# Reshaping a nanobody against a cis-CaaD-like tautomerase

The target was a tautomerase cis-CaaD-like domain-containing protein from Actinomycetes, possibly represented here by a single domain. Its site consisted of helices and neighbouring loops, with a small contribution from a strand.

Target sequence: MPFWRIHHPVGAYTDQDKEDFAKAITARYAAEMPAFYCDVFFYEVEKRNAFRGGEAVDNFVRLQVEHIARAIDGKVMQEFIMDMLTETIRPWLDGRGHDWEMSIGEMPAELWRVDGLTPPPFRSPAEKRWMKDNKSSPYDWTETVGLNADGQIVGLVDPRG

Starting nanobody (VHH, 125 residues): DVQLVESGGGLVNPGGSLRLSCAASGRINIIYFIGWFRQAPGKEREFVVAIDAKGRILDAVSLEGRFTISRDNAKNTVYLQINSLRPEDTAVYYCASFLPGMFSNEVELGDDSYWGQGTLVTVSS

Predicted structure:
Amino acid sequence: MPFWRIHHPVGAYTDQDKEDFAKAITARYAAEMPAFYCDVFFYEVEKRNAFRGGEAVDNFVRLQVEHIARAIDGKVMQEFIMDMLTETIRPWLDGRGHDWEMSIGEMPAELWRVDGLTPPPFRSPAEKRWMKDNKSSPYDWTETVGLNADGQIVGLVDPRG
Amino acid sequence: DVQLVESGGGLVNPGGSLRLSCAASGRINIIYFIGWFRQAPGKEREFVVAIDAKGRILDAVSLEGRFTISRDNAKNTVYLQINSLRPEDTAVYYCASFLPGMFSNEVELGDDSYWGQGTLVTVSS
Repeated sequence: MPFWRIHHPVGAYTDQDKEDFAKAITARYAAEMPAFYCDVFFYEVEKRNAFRGGEAVDNFVRLQVEHIARAIDGKVMQEFIMDMLTETIRPWLDGRGHDWEMSIGEMPAELWRVDGLTPPPFRSPAEKRWMKDNKSSPYDWTETVGLNADGQIVGLVDPRG
Repeated sequence: DVQLVESGGGLVNPGGSLRLSCAASGRINIIYFIGWFRQAPGKEREFVVAIDAKGRILDAVSLEGRFTISRDNAKNTVYLQINSLRPEDTAVYYCASFLPGMFSNEVELGDDSYWGQGTLVTVSS
């Protein structure tokens, strides 16, 4: 679901920095989805392989983020969430004196697979089980519908509302 | 860690107005919203409106703009102005501090959420 590609100068982050940085990013998503949906990849870039404005740079971090199947609805929430993510990641960016740039792309749910499975609907019983187990597993269609306290079907779960 | 105290509830005639206050104390994260939920008798609690430290507002579409929220950061207090009151606005109004869900139009409350005790608004006939 969230996929973070972090391109950074060789030597910018220790192994511990990468672990701490990835955990901080994951924590922002883990309340709403299985933690394992959040993928964070670090890419070391040699000094001569990064350019900004046509000039070689060695202190620039570029963060490319994909949000699959879920979108931030409206300008108010987009601005708020970008501020929240900025404050979350700042300790590893300008808090380290790095120049940086982040962008988020939004991708359709229909073009997404997890371990060969179609991911379950948001807040469905199947997704709640994936959250609890922190891994994917096969599920039945009855695990994709909403249930009331009496176990009655109350409709299809719709993450968009 | 966060304490929220509501005030300003009472009995009003239809078409009247009220101003509710929520005084916040303790450690409040600057990226949290403070806002209002209400629960009418026999109904589930519903989101009304919230405001963050930068003045960004989340509101419930169904409330027709009759609810206006404001914030005084120096006093750490949030205000709800309710205009053109209707009998169906009768409810206990709760102040809450929360981080909204990233991908949902519905406000989701997690472990970091804090609630006031509520203030009753009654709109007479």

All structures and binding outcomes here are computer predictions rather than measurements. Each mutant was built on, and compared with, the best design so far, called the reference. Numbering runs sequentially along each chain, without an antibody scheme. Target residues are marked as such, and all others belong to the nanobody, whose binding loops are CDR1, CDR2 and CDR3.

## 1. Tyr32Arg + Asn105Pro

Tyr32Arg + Asn105Pro improved predicted target engagement over the starting design and became the reference. In CDR1, Arg32 grazed target Phe80, where tyrosine had made no lasting contact. In CDR3, Pro105 gave up asparagine's hydrogen bond to target Asp73. Nearby, Ile31 gained packing on target Phe80, and Met102 on target Ile72. These hydrophobic gains may have outweighed the lost bond, though neither substitution was tested alone.

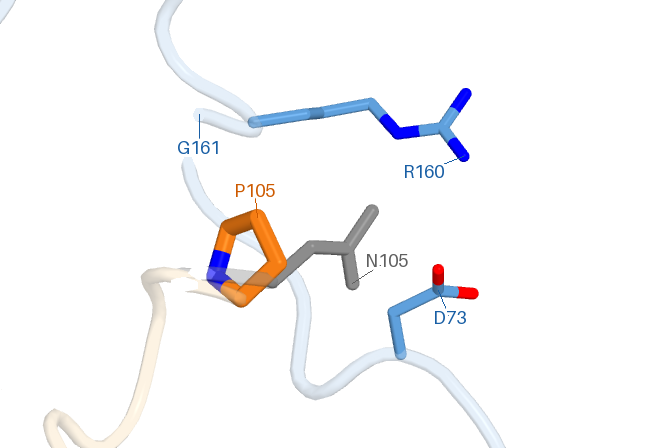
Asn105Pro near target Asp73, Arg160 and Gly161, with the old side chain gray, the new one orange and target residues blue. Throughout, dashed lines are the polar contacts of just the one model drawn; the text goes by what most predictions agree on, which may be fewer bonds.

## 2. Arg56Tyr + Gly101Arg

Once Arg56Tyr + Gly101Arg was introduced, the nanobody became a much weaker predicted binder. Arg56 in CDR2 had formed a salt bridge with target Asp83 and lain against target Glu79 and Phe80. Neutral tyrosine kept only the Glu79 contact. Arg101 in CDR3 packed on target Glu32, but the recent Ile31 and Met102 gains disappeared. Losing the charge pair probably contributed.

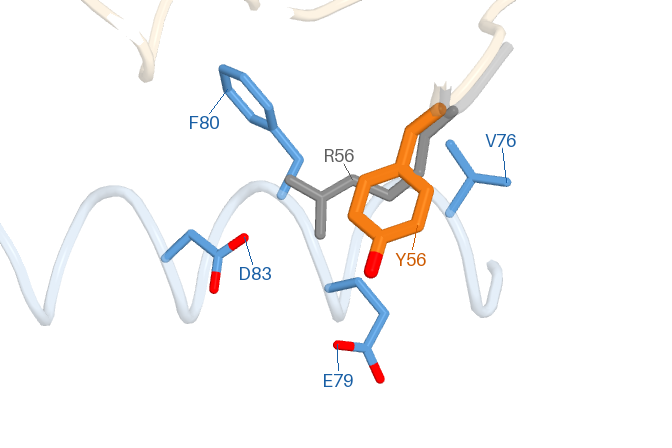
Arg56Tyr beside target Glu79, Phe80 and Asp83.

## 3. Phe33Leu + Leu58Phe

Phe33Leu + Leu58Phe brought predicted binding down against the reference. In CDR2, Phe58 extended leucine's contact with target Met77 to target Val76 and Phe80. Leu33 in CDR1 still met target Phe80, but Ile31 and Leu99 lost that ring, and Pro100 lost target Met77. Moving aromatic bulk around may have disturbed an already snug hydrophobic cluster.

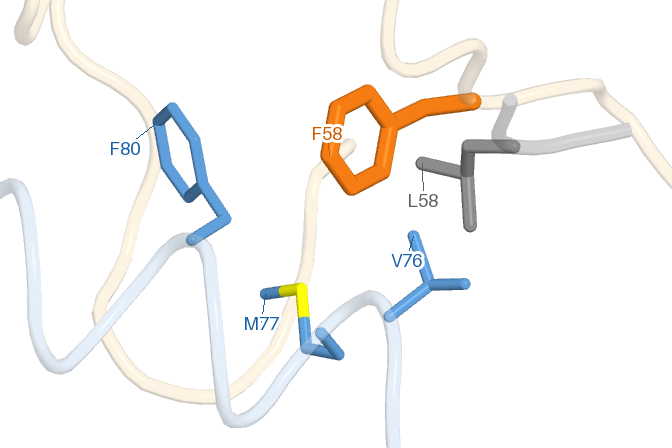
Leu58Phe with target Val76, Met77 and Phe80.

## 4. Pro100Tyr + Gly101Phe

Given Pro100Tyr + Gly101Phe, the mutant was expected to fall far short of the reference in binding. Pro100 had rested on target Met77 and Phe80, while Gly101 skimmed target Glu32 and Met77. The mutant could not be placed reliably on the target, so its contacts offered no explanation. Adjacent aromatic rings may have crowded CDR3 or changed its shape.

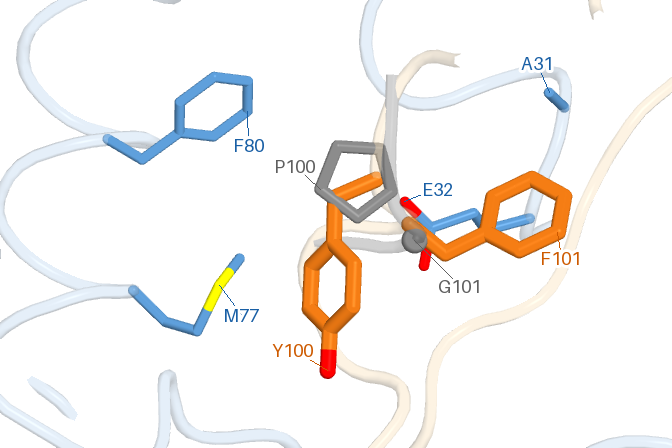
Pro100Tyr + Gly101Phe near target Ala31, Glu32, Met77 and Phe80.

## 5. Ala53Trp + Gly101Leu

Ala53Trp + Gly101Leu improved predicted engagement, and both were carried into a new reference. Ala53 in CDR2 had made no stable contact, whereas tryptophan reached target Phe80 and Asp83. Leu101 packed against target Glu32, which glycine had only brushed. Leu58 shifted from target Met77 to Val76, and Ile31 and Arg56 lost target Phe80. Filling unused space plausibly outweighed those losses.

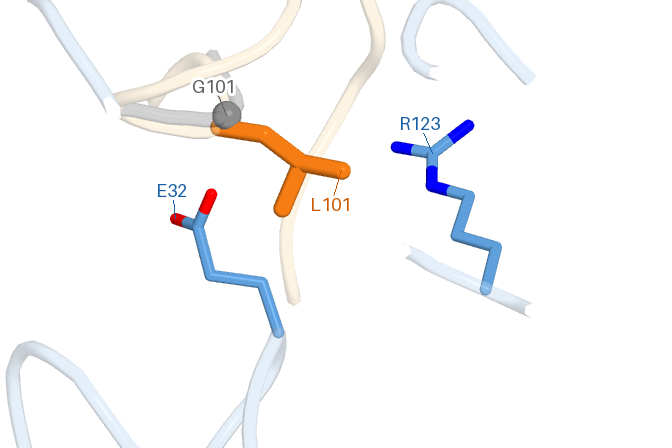
Gly101Leu beside target Glu32 and Arg123.

## 6. Leu109Pro + Asp111Pro

With Leu109Pro + Asp111Pro in CDR3, the nanobody became a tighter predicted binder, and this mutant took over as the reference. Position 109 stayed clear of the target, while Pro111 settled on target Ala31, which aspartate had scarcely reached. Ile31 regained target Phe80 and Arg56 added a salt bridge to target Glu79, although Pro105 lost a contact with target Arg160. Proline restricts backbone motion, so the pair may have steadied the loop.

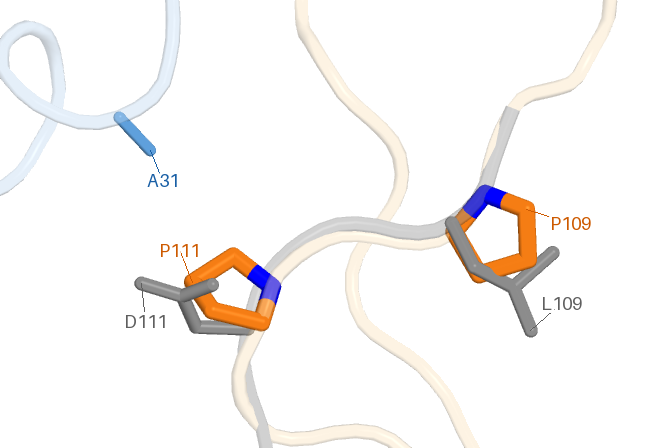
Leu109Pro + Asp111Pro with target Ala31.

## 7. Ile31Lys + Phe103Asp

Ile31Lys + Phe103Asp sent predicted binding sharply down. Phe103 in CDR3 had filled a pocket formed by target Met1, Tyr29, Glu32, Met33, His67, Arg70, Ala71 and Ile72. Aspartate paired with target Arg70 but abandoned most of the pocket and approached the like-charged target Glu32. Lys31 lost isoleucine's packing on target Phe80, Met84 and Glu87. A salt bridge seemed poor compensation for so much nonpolar contact.

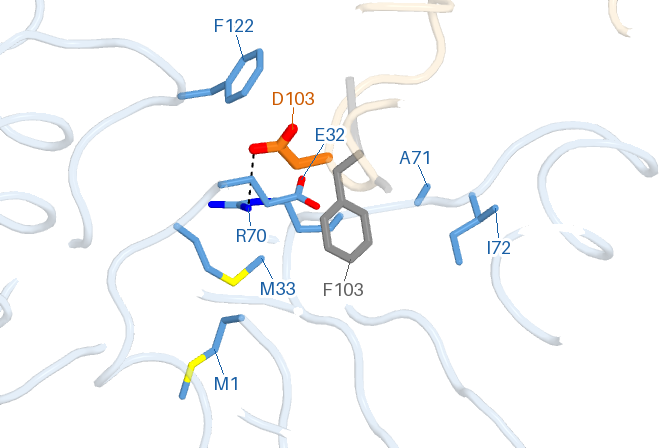
Phe103Asp among target Met1, Glu32, Met33, Arg70, Ile72 and Phe122.

## 8. Phe103Tyr + Glu108Arg

Given Phe103Tyr + Glu108Arg, the mutant was expected to bind less well than the reference. Tyr103 kept most of the pocket and the backbone hydrogen bond to target Glu32. It added a hydrogen bond to target His67 but lost target Met1. Further along CDR3, Arg108 replaced a salt bridge to target Arg123 with a meeting of positive charges. Repulsion was a likely cost, although the hydroxyl could also have mattered.

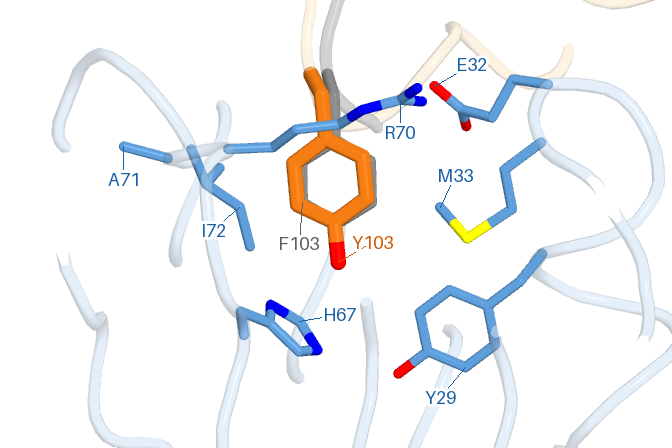
Phe103Tyr among target Tyr29, Glu32, Met33, His67 and Ile72.

## 9. Arg56Phe + Leu101Asn

Arg56Phe + Leu101Asn reduced predicted engagement relative to the reference. Phe56 still lay against target Glu79 but could not reproduce arginine's salt bridges to target Glu79 and Asp83. Asn101 retained the contact with target Glu32. Trp53 gained packing on target Phe80 and a hydrogen bond to target Asp83, apparently too little to offset the missing charge.

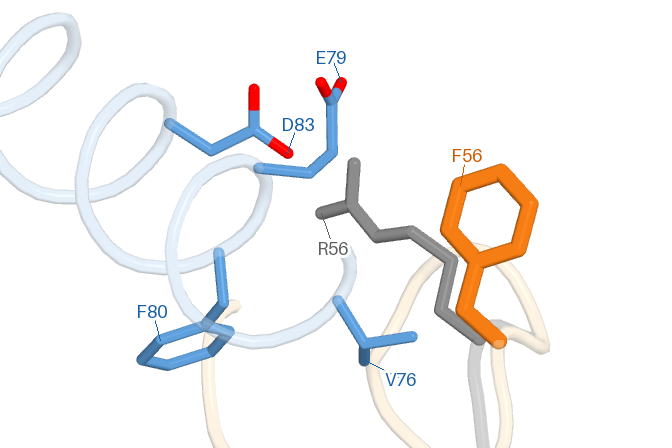
Arg56Phe beside target Glu79, Phe80 and Asp83.

## 10. Arg56Trp + Leu101Trp

Once Arg56Trp + Leu101Trp was in place, the modelled binding weakened. Trp56 left the acidic residues for target Lys75 and Val76, while Trp101 covered target Ala31 as well as Glu32. Lys54 picked up a salt bridge to target Glu79, and Met102 traded target Arg28 for Ile72. Aromatic surface again seemed an inadequate replacement for Arg56.

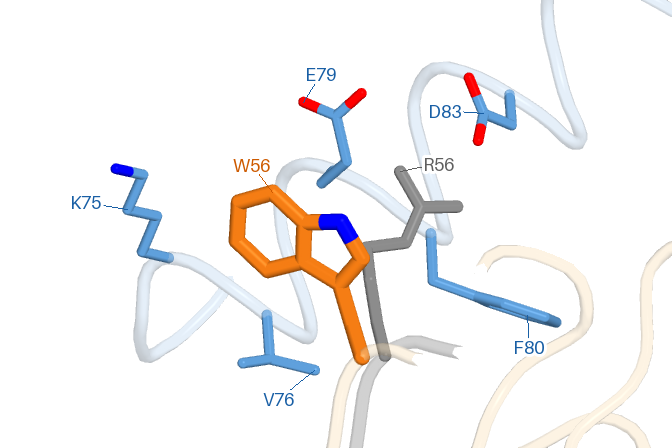
Arg56Trp near target Lys75, Val76, Glu79 and Asp83.

## 11. Phe33His + Leu99Phe

Phe33His + Leu99Phe left predicted binding far below the reference. His33 still touched target Phe80, though with a smaller, more polar ring. In CDR3, Leu99 had packed on target Phe80 and Met84, whereas phenylalanine met target Arg28 and Met84. Both changes plausibly loosened the hydrophobic enclosure of target Phe80.

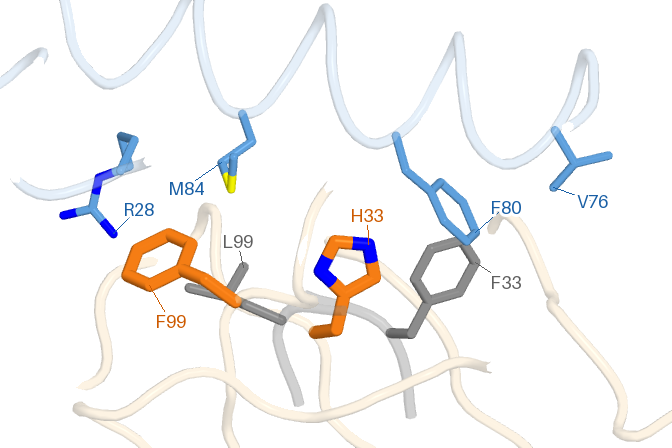
Phe33His + Leu99Phe around target Arg28, Phe80 and Met84.

## 12. Leu99Glu + Pro100Phe

Given Leu99Glu + Pro100Phe, expected binding fell well short of the reference, by a large margin. Glu99 exchanged leucine's hydrophobic contacts for a salt bridge to target Arg28. Phe100 kept proline's partners and added target Ile81 and Met84, while Ile31 lost target Phe80. A charge at the greasy patch, or the loss of proline's backbone constraint, may have cost more than the new contacts returned.

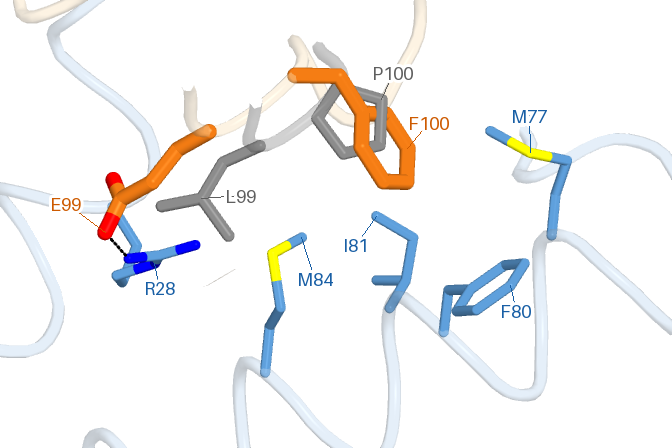
Leu99Glu + Pro100Phe with target Arg28, Met77, Phe80, Ile81 and Met84.

## 13. Ile31Asp + Pro111Ala

Ile31Asp + Pro111Ala lowered predicted engagement. Asp31 only grazed target Phe80 and lost target Met84 and Glu87, while Ala111 let go of target Ala31. The salt bridge from Arg56 to target Glu79 also vanished. Aspartate probably suited this nonpolar, acid-flanked surface poorly, but the missing proline may have shared responsibility.

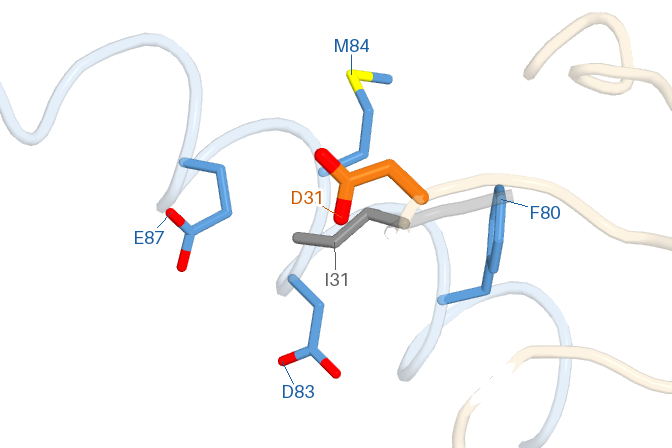
Ile31Asp near target Phe80, Asp83, Met84 and Glu87.

## 14. Leu101Tyr + Pro105Leu

With Leu101Tyr + Pro105Leu, the nanobody was predicted to be neither a tighter nor a weaker binder, so the reference stayed. Tyr101 added target Ala31 to the existing Glu32 contact. Leu105 packed on target Asp73, whereas proline had just brushed target Phe122. Both positions appeared to have room for larger residues, unless opposing effects cancelled.

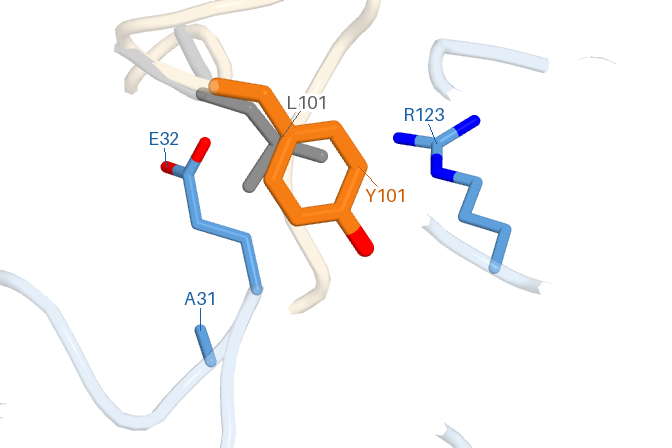
Leu101Tyr beside target Ala31, Glu32 and Arg123.

## 15. Ile57Ala + Val107Ser

Ile57Ala + Val107Ser moved predicted binding down against the reference. Before and after, position 57 in CDR2 hardly met target Val76, and position 107 in CDR3 hardly met target Met77. Phe33 and Leu58 even gained packing on target Met77. The contacts did not explain the decline. Perhaps the branched side chains had supported the nanobody's own loops.

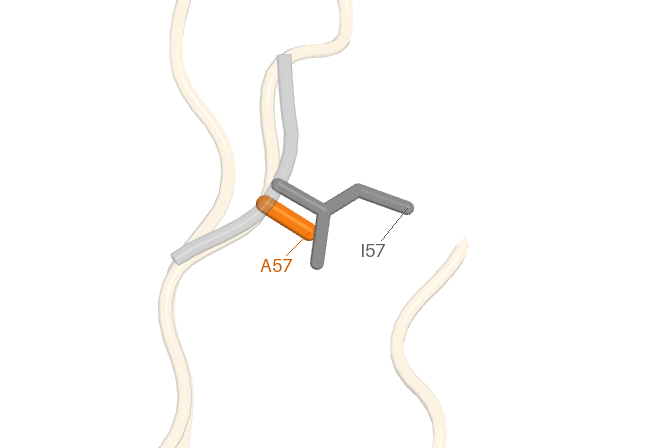
Ile57Ala, with no target residue close enough to be drawn.

## 16. Arg56Lys + Leu101Asn

Given Arg56Lys + Leu101Asn, the mutant was expected to trail the reference in binding. Lysine preserved the charge but lost both salt bridges, merely skimming target Val76 and Glu79, although Lys54 gained a bridge to the latter. Asn101 still met target Glu32. Arginine's reach and broad guanidinium group may matter beyond charge, but Leu101Asn, shared with mutant 9, could have contributed to both declines.

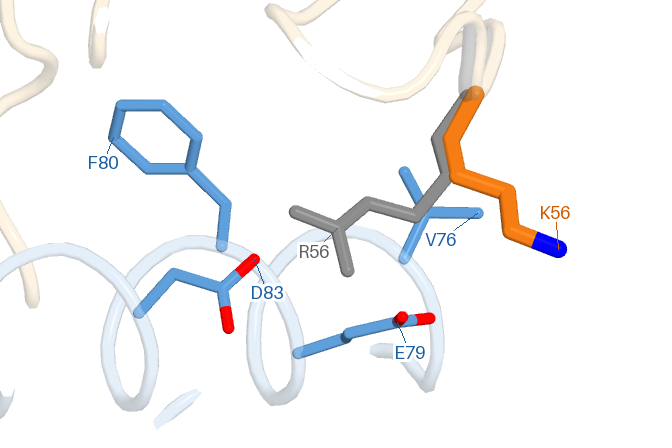
Arg56Lys beside target Val76, Glu79 and Asp83.

## 17. Phe33Gly + Phe103Tyr

Phe33Gly + Phe103Tyr greatly reduced predicted engagement, and no dependable bound arrangement emerged. Glycine removed the ring that had rested on target Phe80, while tyrosine added a hydroxyl to the pocket-filling residue. Since Tyr103 had still occupied that pocket in mutant 8, losing Phe33 was the likelier cause, though this remained an inference.

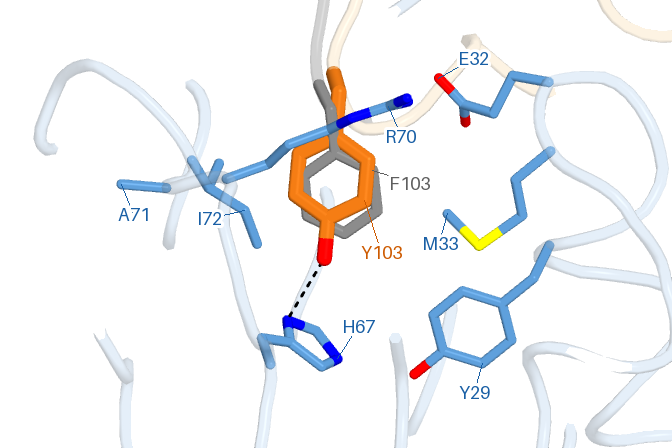
Phe103Tyr with target Tyr29, Glu32, Met33, His67 and Ile72.

## 18. Leu101Gly + Pro105Asn

Once Leu101Gly + Pro105Asn restored the starting residues at these positions, the nanobody became a weaker predicted binder. Gly101 only brushed target Glu32 and Met77, and Asn105 approached target Asp73 without recovering its hydrogen bond. Pro111 lost target Ala31, although Trp53, Leu58 and Met102 gained packing. At least one of the reverted residues therefore seemed to have been helping.

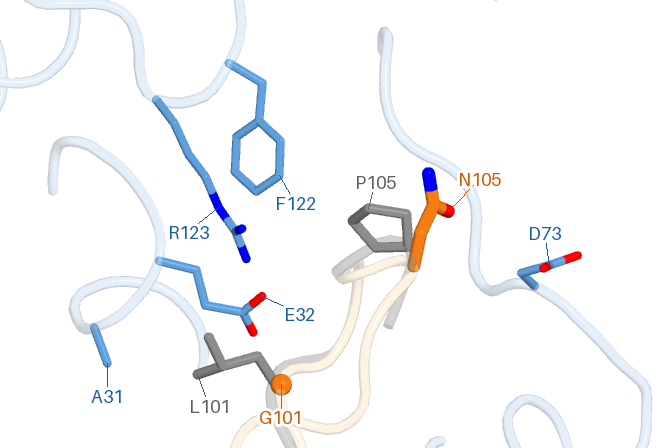
Leu101Gly + Pro105Asn near target Ala31, Glu32, Asp73 and Phe122.

## The resulting design

The best design overall was mutant 6, carrying Tyr32Arg + Ala53Trp + Gly101Leu + Asn105Pro + Leu109Pro + Asp111Pro. It was predicted to bind far better than the starting nanobody, with a confidently modelled interface.

Final sequence: DVQLVESGGGLVNPGGSLRLSCAASGRINIIRFIGWFRQAPGKEREFVVAIDWKGRILDAVSLEGRFTISRDNAKNTVYLQINSLRPEDTAVYYCASFLPLMFSPEVEPGPDSYWGQGTLVTVSS

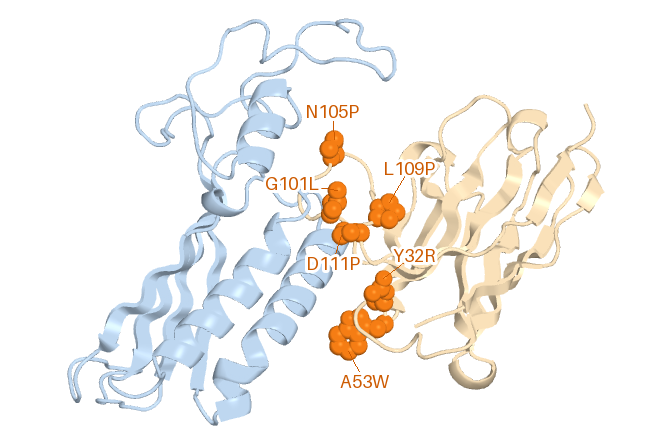
The whole final complex, with the target pale blue, the nanobody pale orange and side chains that differ from the start as orange spheres.

## What the target wants from a binder

The predictions favored two hydrophobic anchors. One was Phe103 in the pocket around target Tyr29, Met33 and Ile72, with Met102 alongside and both backbones hydrogen-bonded to target Glu32. The other was a close-fitting cluster of Ile31, Phe33, Leu99 and Pro100 over the helical patch of target Met77, Phe80 and Met84.

Around these, the predictions favored complementary charges: Arg56 facing target Glu79 and Asp83, Lys54 facing target Asp83, and Glu108 facing target Arg123. The favored additions were Trp53 against target Asp83, Leu101 against target Glu32, and prolines at 105, 109 and 111, although positions 101 and 105 also tolerated tyrosine and leucine together.

Because substitutions came in pairs, individual effects remained uncertain. The predictions nevertheless argued against putting charges into either anchor, shrinking Phe33, placing aromatics at 99 or 100, replacing Arg56, reversing the charge at 108, or trimming Ile57 and Val107 together.